# Side-chain swaps in a minibinder against a Caldicellulosiruptor helix-turn-helix protein

The target was a helix-turn-helix domain protein from Caldicellulosiruptor.

Target sequence: MTKLEFLRRQRGLTQTKLGFAIGVNPNLLSQIERGWRKPYPKLLQGLANYFGVPVEELANPDGTLKEVDSKTA

Starting binder sequence: SVLSLVSPRTQRAMERAGRRAVRRLPADTGLEEVRGEIENAMLNALQRELGVSRSEPLSPALDRVVAELARQVLAEVKRARGLPPSANQ

A model of the two together, with the target as the first chain:
């Protein structure tokens, strides 16, 4: 699973609540979590600000979402 | 085309929303971010025209309508910047 999905679930947030909190349509956020659309810089910064983590924790240098290591989770 | 799935009024509302989103962005904003902001604005406008909440899941067909209209508005941005239609950045 992506680090984004992990952090969202860890806080008990739906995609709807997270989308409203950062000003992004929940459908767009859902598409991004599923890998159907690539995240863009402003969205990544909004997520980073919301979770209190650096963008580099959420995304690789090419802008794709990082995965959590399921073996350690 | 997939655009026939929405009324002319809905299409115009989505186009207006996408163009408004572009106007709020710095002129040098990267094309990936421009596309994302256009799509976000068009999704909000589409759901508003349909009378549904922003949390309402959209069908794959309506997702394709958003993608097609966003591509058209993005093409306007590319032309204004003197970029070819294939530009991604």
């Amino acid at each position: 699973m992506t680090k984004l999905e992990f952090l969202r679930r860890q806080r008990g947030l739906t995609q709807t609540k997270l989308g409203f909190a950062i000003g992004v349509n929940p459908n767009l956020l859902s598409q991004i979590e599923r890998g159907w659309r690539k995240p863009y810089p402003k969205l990544l910064q909004g997520l980073a600000n919301y979770f209190g983590v650096p963008v580099e924790e959420l995304a690789n240098p090419d802008g794709t979402l990082k995965e959590v290591d399921s073996k350690t989770a | 085309s997939v655009l026939s799935l929405v009324s002319p009024r809905t299409q115009r509302a989505m186009e207006r929303a996408g163009r408004r989103a572009v106007r709020r962005l710095p002129a040098d904003t990267g094309l990936e971010e421009v596309r994302g902001e256009i799509e976000n604005a068009m999704l909000n406008a589409l759901q508003r025209e349909l009378g549904v909440s922003r949390s309402e899941p959209l069908s794959p067909a309506l997702d394709r309508v958003v993608a097609e209209l966003a591509r058209q508005v993005l093409a306007e941005v590319k032309r204004a910047r003197g970029l070819p239609p294939s530009a991604n950045q």

All structures and effects on binding described here came from computational prediction, and none was measured.

## Helix 2 and the loop that follows it

The first variant carried N40Y in helix 2 of the binder, and its predicted affinity fell far below that of the starting design. The asparagine had hydrogen-bonded to the backbone of target G23 and N25 while resting against target L28. With tyrosine, the model could not place the binder reliably. A short amide can both donate and accept hydrogen bonds close to a backbone, and a bulky ring probably could not fit the same space.

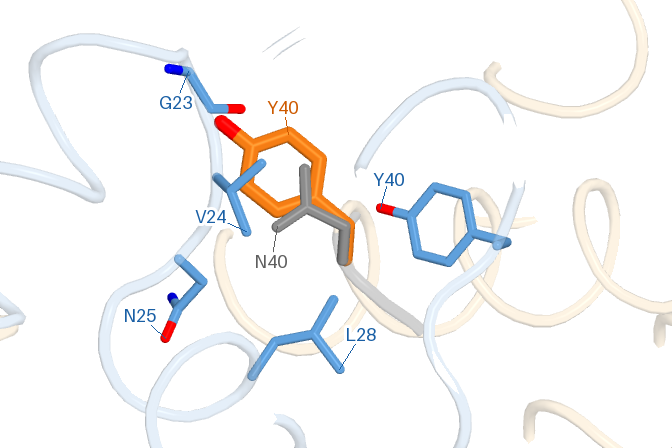
N40Y is shown near target G23, V24, N25, L28 and Y40, with the variant laid onto the earlier pose and the old side chain in gray, the new one in orange and target residues in blue. Only one of the repeated predictions is pictured each time, with dashes for its possible hydrogen bonds; the discussion ignores those that don't recur across predictions.

The swap E32D, earlier in the same helix, was predicted to be harmless but brought no gain and was not kept. Binder E32 had formed a salt bridge with target K38, and the shorter aspartate preserved it while lying against the lysine. Either acid appeared able to reach this partner.

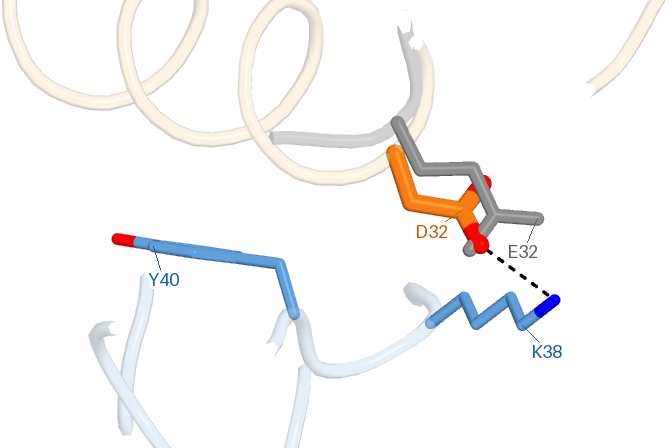
E32D is shown beside target K38 and Y40.

In the binder loop after helix 2, R54I decreased predicted affinity. Arginine had leaned on target F20. Isoleucine kept that contact, reached target P26 and made a hydrogen bond from its own backbone to target N27. These added contacts did not explain the decline.

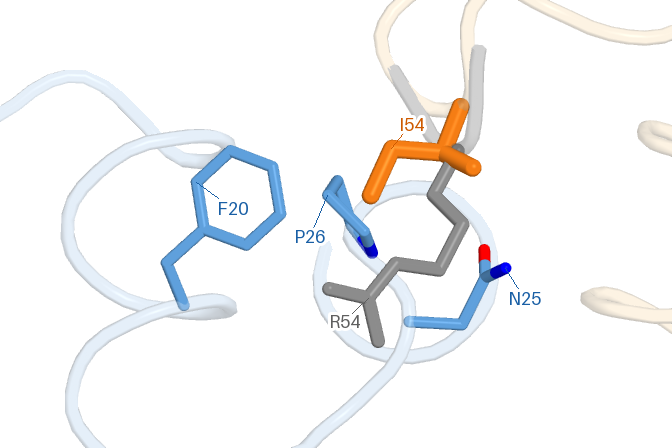
R54I is shown with target F20, N25 and P26.

Back on helix 2, N44I made the binder much less likely to bind, by the model. Binder N44 had hydrogen-bonded to target N25, whereas the variant had no dependable bound arrangement. An isoleucine side chain cannot make hydrogen bonds, and it may have been a poor substitute for the amide in both shape and polarity.

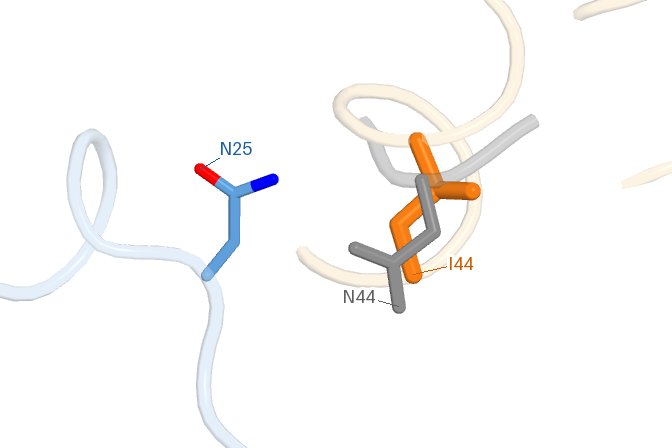
N44I is shown opposite target N25.

The loop swap P57R increased predicted affinity, and this variant replaced the starting design as the best design so far. Proline had only grazed target N27, and arginine made similarly light contact with target Q15, N27 and S30. A long polar side chain may have suited this polar patch, or removing proline may have let the loop relax, but such faint contacts did not settle the cause.

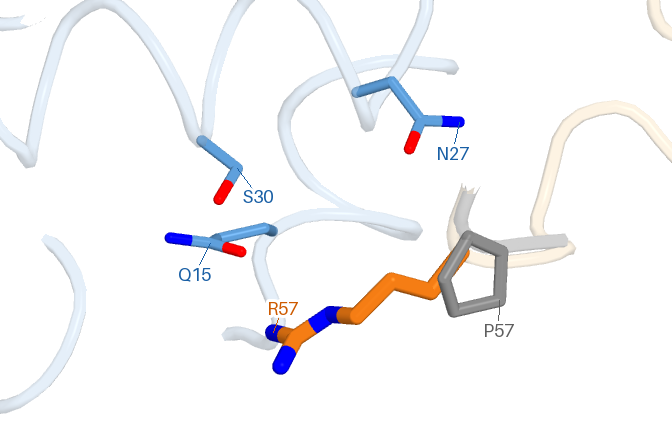
P57R is shown near target Q15, N27 and S30.

## Polar and charged positions across the binding face

With R57 in place, E37R in helix 2 was predicted to be very harmful. The glutamate had formed a salt bridge with target K42. Arginine found no lasting partner on the target, and the binder moved to a different pose. The charge reversal probably turned attraction to the lysine into repulsion.

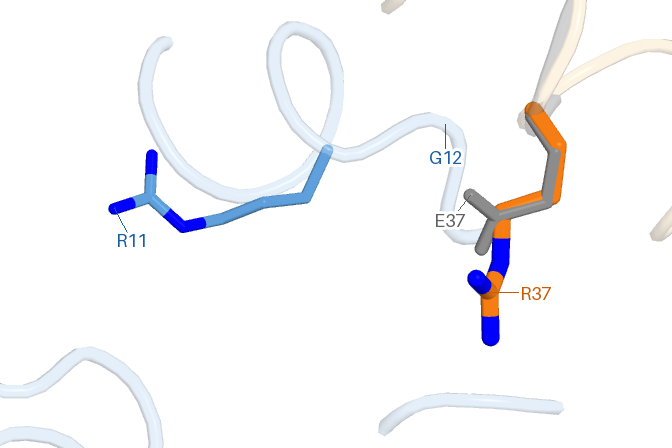
E37R is shown with target R11 and G12, with the old binder laid onto the new pose.

Predicted affinity also decreased with S55E in the loop, though less severely. Serine had sat against target T16, and glutamate touched both T16 and F20 of the target. The wider contact offered no clear reason for the loss, although bringing a carboxylate against a nonpolar ring may have carried a cost.

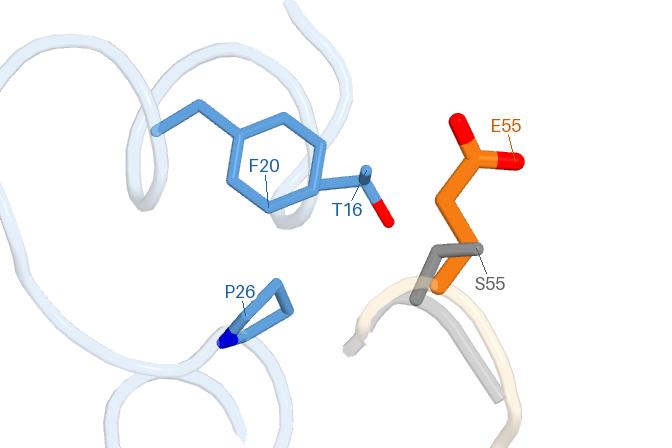
S55E is shown beside target T16, F20 and P26.

The N40D variant was far less likely to bind than the best design so far, by the model. Binder N40 had hydrogen-bonded to the backbone of target N25 and lain against target L28. Aspartate retained the hydrogen bond but lost the leucine contact. It is nearly the size of asparagine, but it is charged and lacks the donor NH2 group. Together with N40Y, this suggested that the site needed a side chain both compact and neutral.

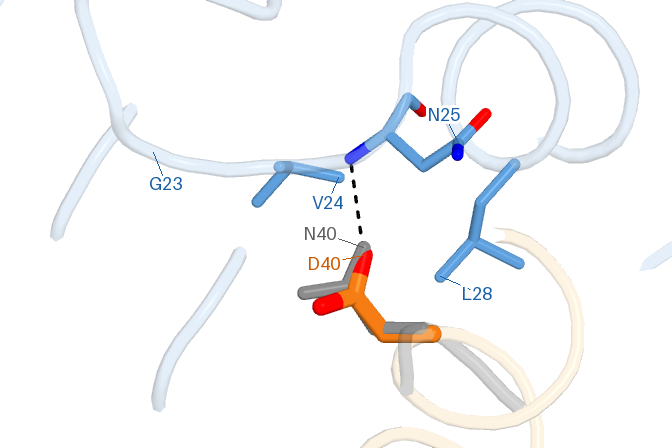
N40D is shown with target G23, V24, N25 and L28.

At binder position 54, R54V was predicted to be harmful. Valine kept the contact that arginine had made with target F20 and added target P26, much as isoleucine had. Since both branched hydrophobic residues fared worse, the length, charge or backbone preferences of arginine may have mattered in a way the contacts did not reveal.

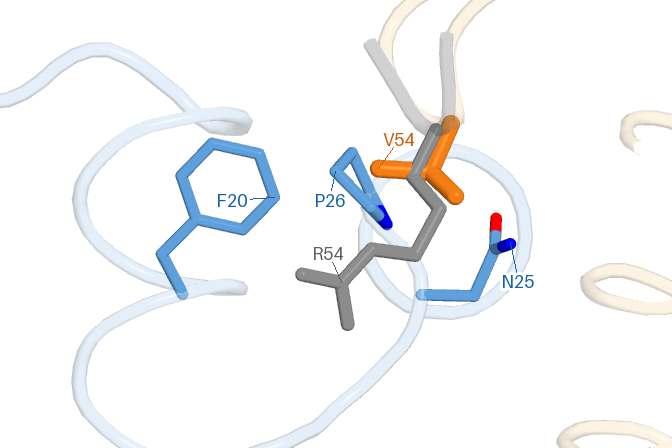
R54V is shown near target F20, N25 and P26.

The helix 2 swap E39Y sharply decreased predicted affinity. Glutamate had lain along target R37 and formed a salt bridge with it, while the tyrosine variant could not be positioned with confidence. The loss of charge pairing, the added bulk or both could have been responsible.

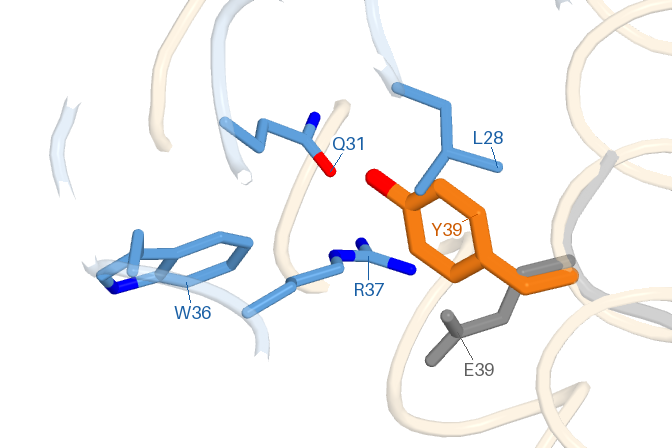
E39Y is shown among target L28, Q31, W36 and R37, with the variant laid onto the earlier pose.

In helix 3 of the binder, D63P was predicted to be strongly harmful. Aspartate had hydrogen-bonded to target Q31 and rested on target W36, and its backbone had made a hydrogen bond to target R37. No trustworthy complex emerged with proline. Because proline lacks a backbone NH and restricts the chain, it may have distorted the helix as well as removing the polar side chain.

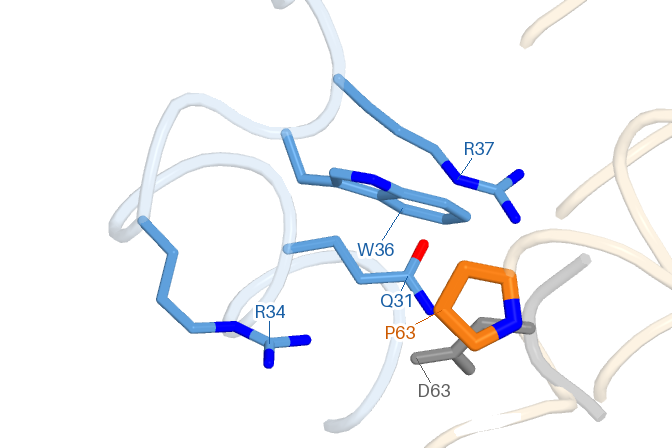
D63P is shown near target Q31, R34, W36 and R37, with the variant laid onto the earlier pose.

A large decrease in predicted affinity followed N44S in helix 2. Serine still hydrogen-bonded to target N25, as asparagine had, and binder N40 even gained a bond to the backbone of target G23, so the contacts did not account for the result. With both isoleucine and serine faring badly, the particular reach and geometry of the amide seemed to matter more than the mere presence of a hydrogen bond.

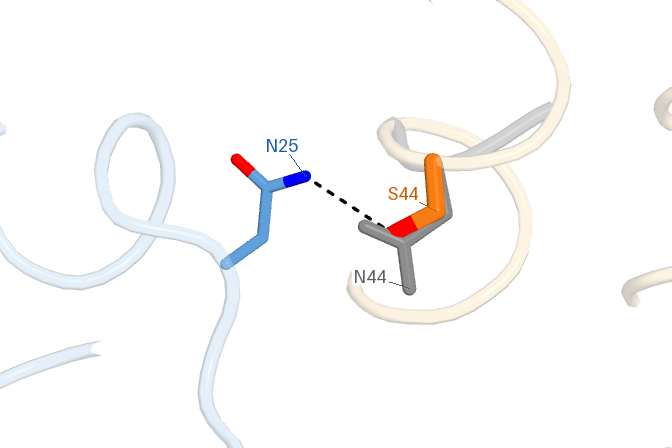
N44S is shown opposite target N25.

## Helix 2 opposite target L28 and Y40

The swap G36F in helix 2 made the binder more likely to bind, by the model, and it joined P57R in the best design so far. Glycine had only brushed target L28 and Y40. Phenylalanine settled against target V24, L28, I32, R37, Y40 and L43, a largely hydrophobic patch, and probably helped by filling space that glycine had left empty.

The neighbouring contacts rearranged as well. Binder E33 traded its close contact with target K42 for a salt bridge to it, while binder E37 gave up its own bridge to that lysine and hydrogen-bonded to target Y40. Binder N40 gained a bond to the backbone of target G23, and binder E32 lost its bridge to target K38.

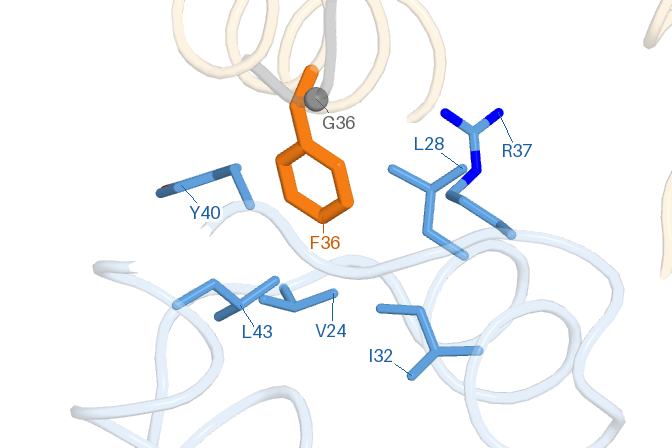
G36F is shown with target V24, L28, I32, R37, Y40 and L43.

On this new background, E33I greatly decreased predicted affinity. The glutamate had lain against target Y40 and paired with target K42, whereas isoleucine held no consistent contact. The binder shifted, the backbones of its E56 and L58 lost their hydrogen bonds to target N27, and its R57 moved away from the like-charged target R34. These distant changes suggested that E33 helped to set the orientation of the whole binder.

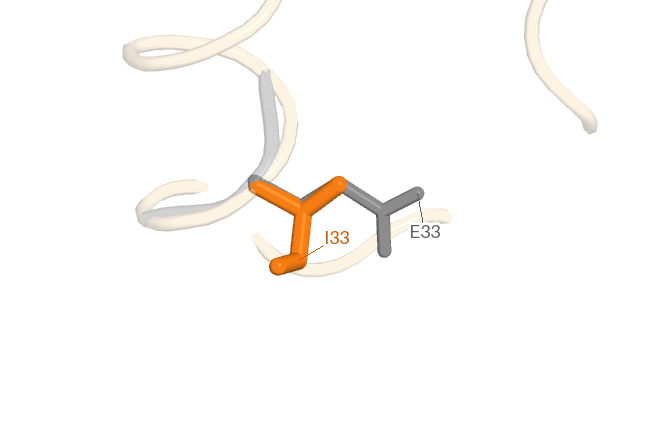
E33I is shown with the old binder laid onto the new pose and no target residue close enough to be drawn.

Further along helix 2, L43Y left predicted affinity about the same and was not carried forward. Leucine had contacted target N25 and L28. Tyrosine kept both, extended to target N27 and hydrogen-bonded to target Q31. In the binder loop, L58 came to rest on target N27, R54 lost contact with target P26, and R57 no longer lay near target R34. The position apparently had room for a larger ring, but the new hydrogen bond gave no net advantage.

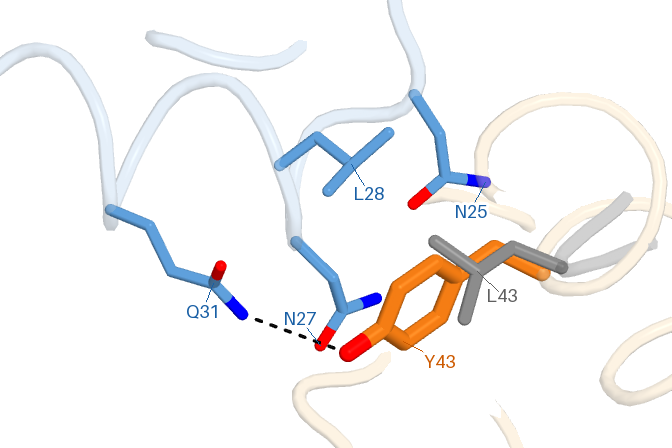
L43Y is shown beside target N25, N27, L28 and Q31.

## The loops and helix 3

Near the binder's N terminus, V2L was predicted to be harmless and was not retained. Neither valine nor leucine stayed in contact with the target, which fitted the neutral result for a conservative swap outside the interface.

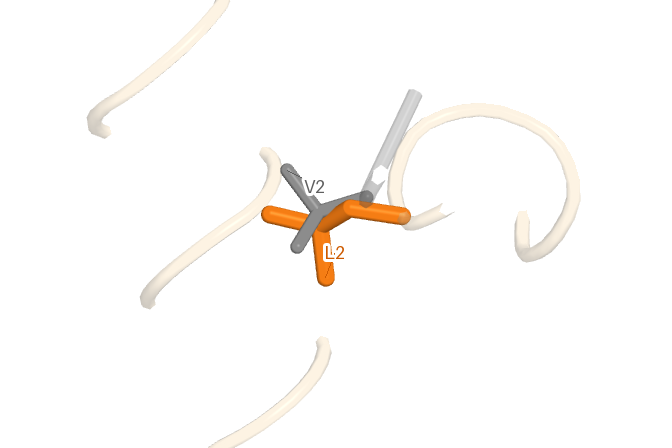
V2L is shown with no target residue near enough to be drawn.

The loop swap S55E was tried again, now alongside F36, and the variant was about as likely to bind as the best design so far, by the model. Serine had only skimmed target T16 and P26, while glutamate lay more firmly against target T16. Binder L43 and L58 gained contact with target N27, and binder R54 hydrogen-bonded to the backbone of target V24, but the backbone of binder E56 lost its bond to target N27. This time the glutamate did not sit against target F20, which may explain the milder outcome. The swap was not kept.

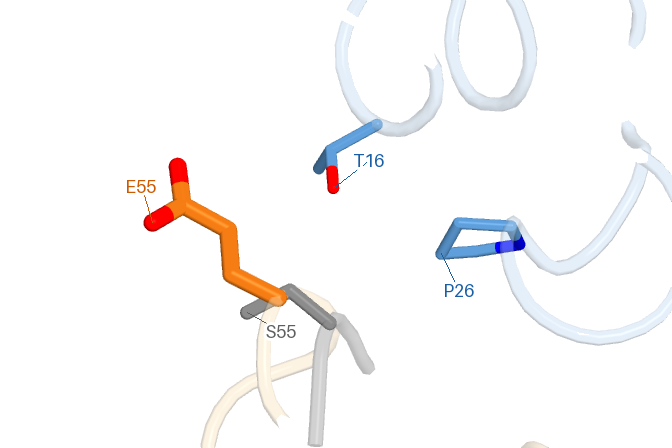
S55E is shown near target T16 and P26.

In helix 3, D63E made no appreciable difference to predicted affinity and was not adopted. By this stage the aspartate made only glancing contact with target Q31, and glutamate touched target N27 and Q31 just as lightly. Unlike proline, glutamate preserved both the charge and an ordinary helical backbone, which probably made it easy to accommodate, although the two swaps were made on different backgrounds.

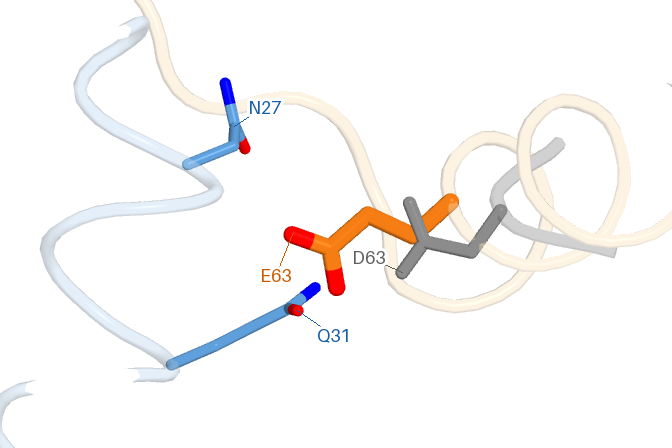
D63E is shown with target N27 and Q31.

## The interface as a whole

The best design overall combined P57R and G36F. By the model, it was far more likely to bind than the starting design, and its interface was predicted with confidence.

Final binder sequence: SVLSLVSPRTQRAMERAGRRAVRRLPADTGLEEVRFEIENAMLNALQRELGVSRSERLSPALDRVVAELARQVLAEVKRARGLPPSANQ

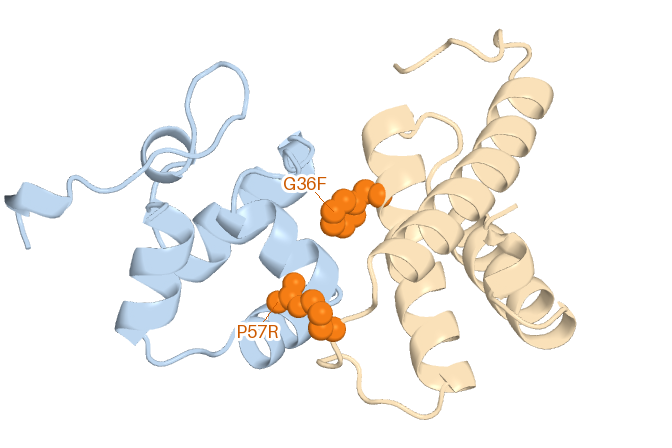
The whole final complex is shown with the target in pale blue, the binder in pale orange and the side chains changed by G36F and P57R as orange spheres.

The predictions favored a helix 2 that set a hydrophobic centre among well-matched polar groups. An aromatic side chain at binder position 36 covered the patch around target V24, L28, I32 and Y40, while position 43 accepted leucine or tyrosine. Asparagine was preferred at binder position 40, facing the backbone of target G23 and N25, and at position 44, where it joined binder Q47 in hydrogen-bonding to target N25. Glutamates were favored at binder positions 33, 37 and 39, which in the final design met target K42, Y40 and R37, respectively.

In the loop, the backbones of binder E56 and L58 held target N27, and the predictions favored arginine at positions 54 and 57. Binder R54 finished against target P26, and binder R57 hydrogen-bonded to target S30 despite lying near the positive charge of target R34. Conservative swaps were tolerated at binder positions 2, 32 and 63.

The changes to avoid, by the model, were removing or reversing the negative charge at binder position 33, 37 or 39, replacing the amide at 40 or 44, and placing proline at 63. Branched hydrophobic residues at 54 carried a smaller predicted penalty, and glutamate at 55 was at best neutral. Extra contacts alone were a poor guide, and added bulk was favored only where it met the target's hydrophobic patch or, as arginine, the polar surface beside the loop.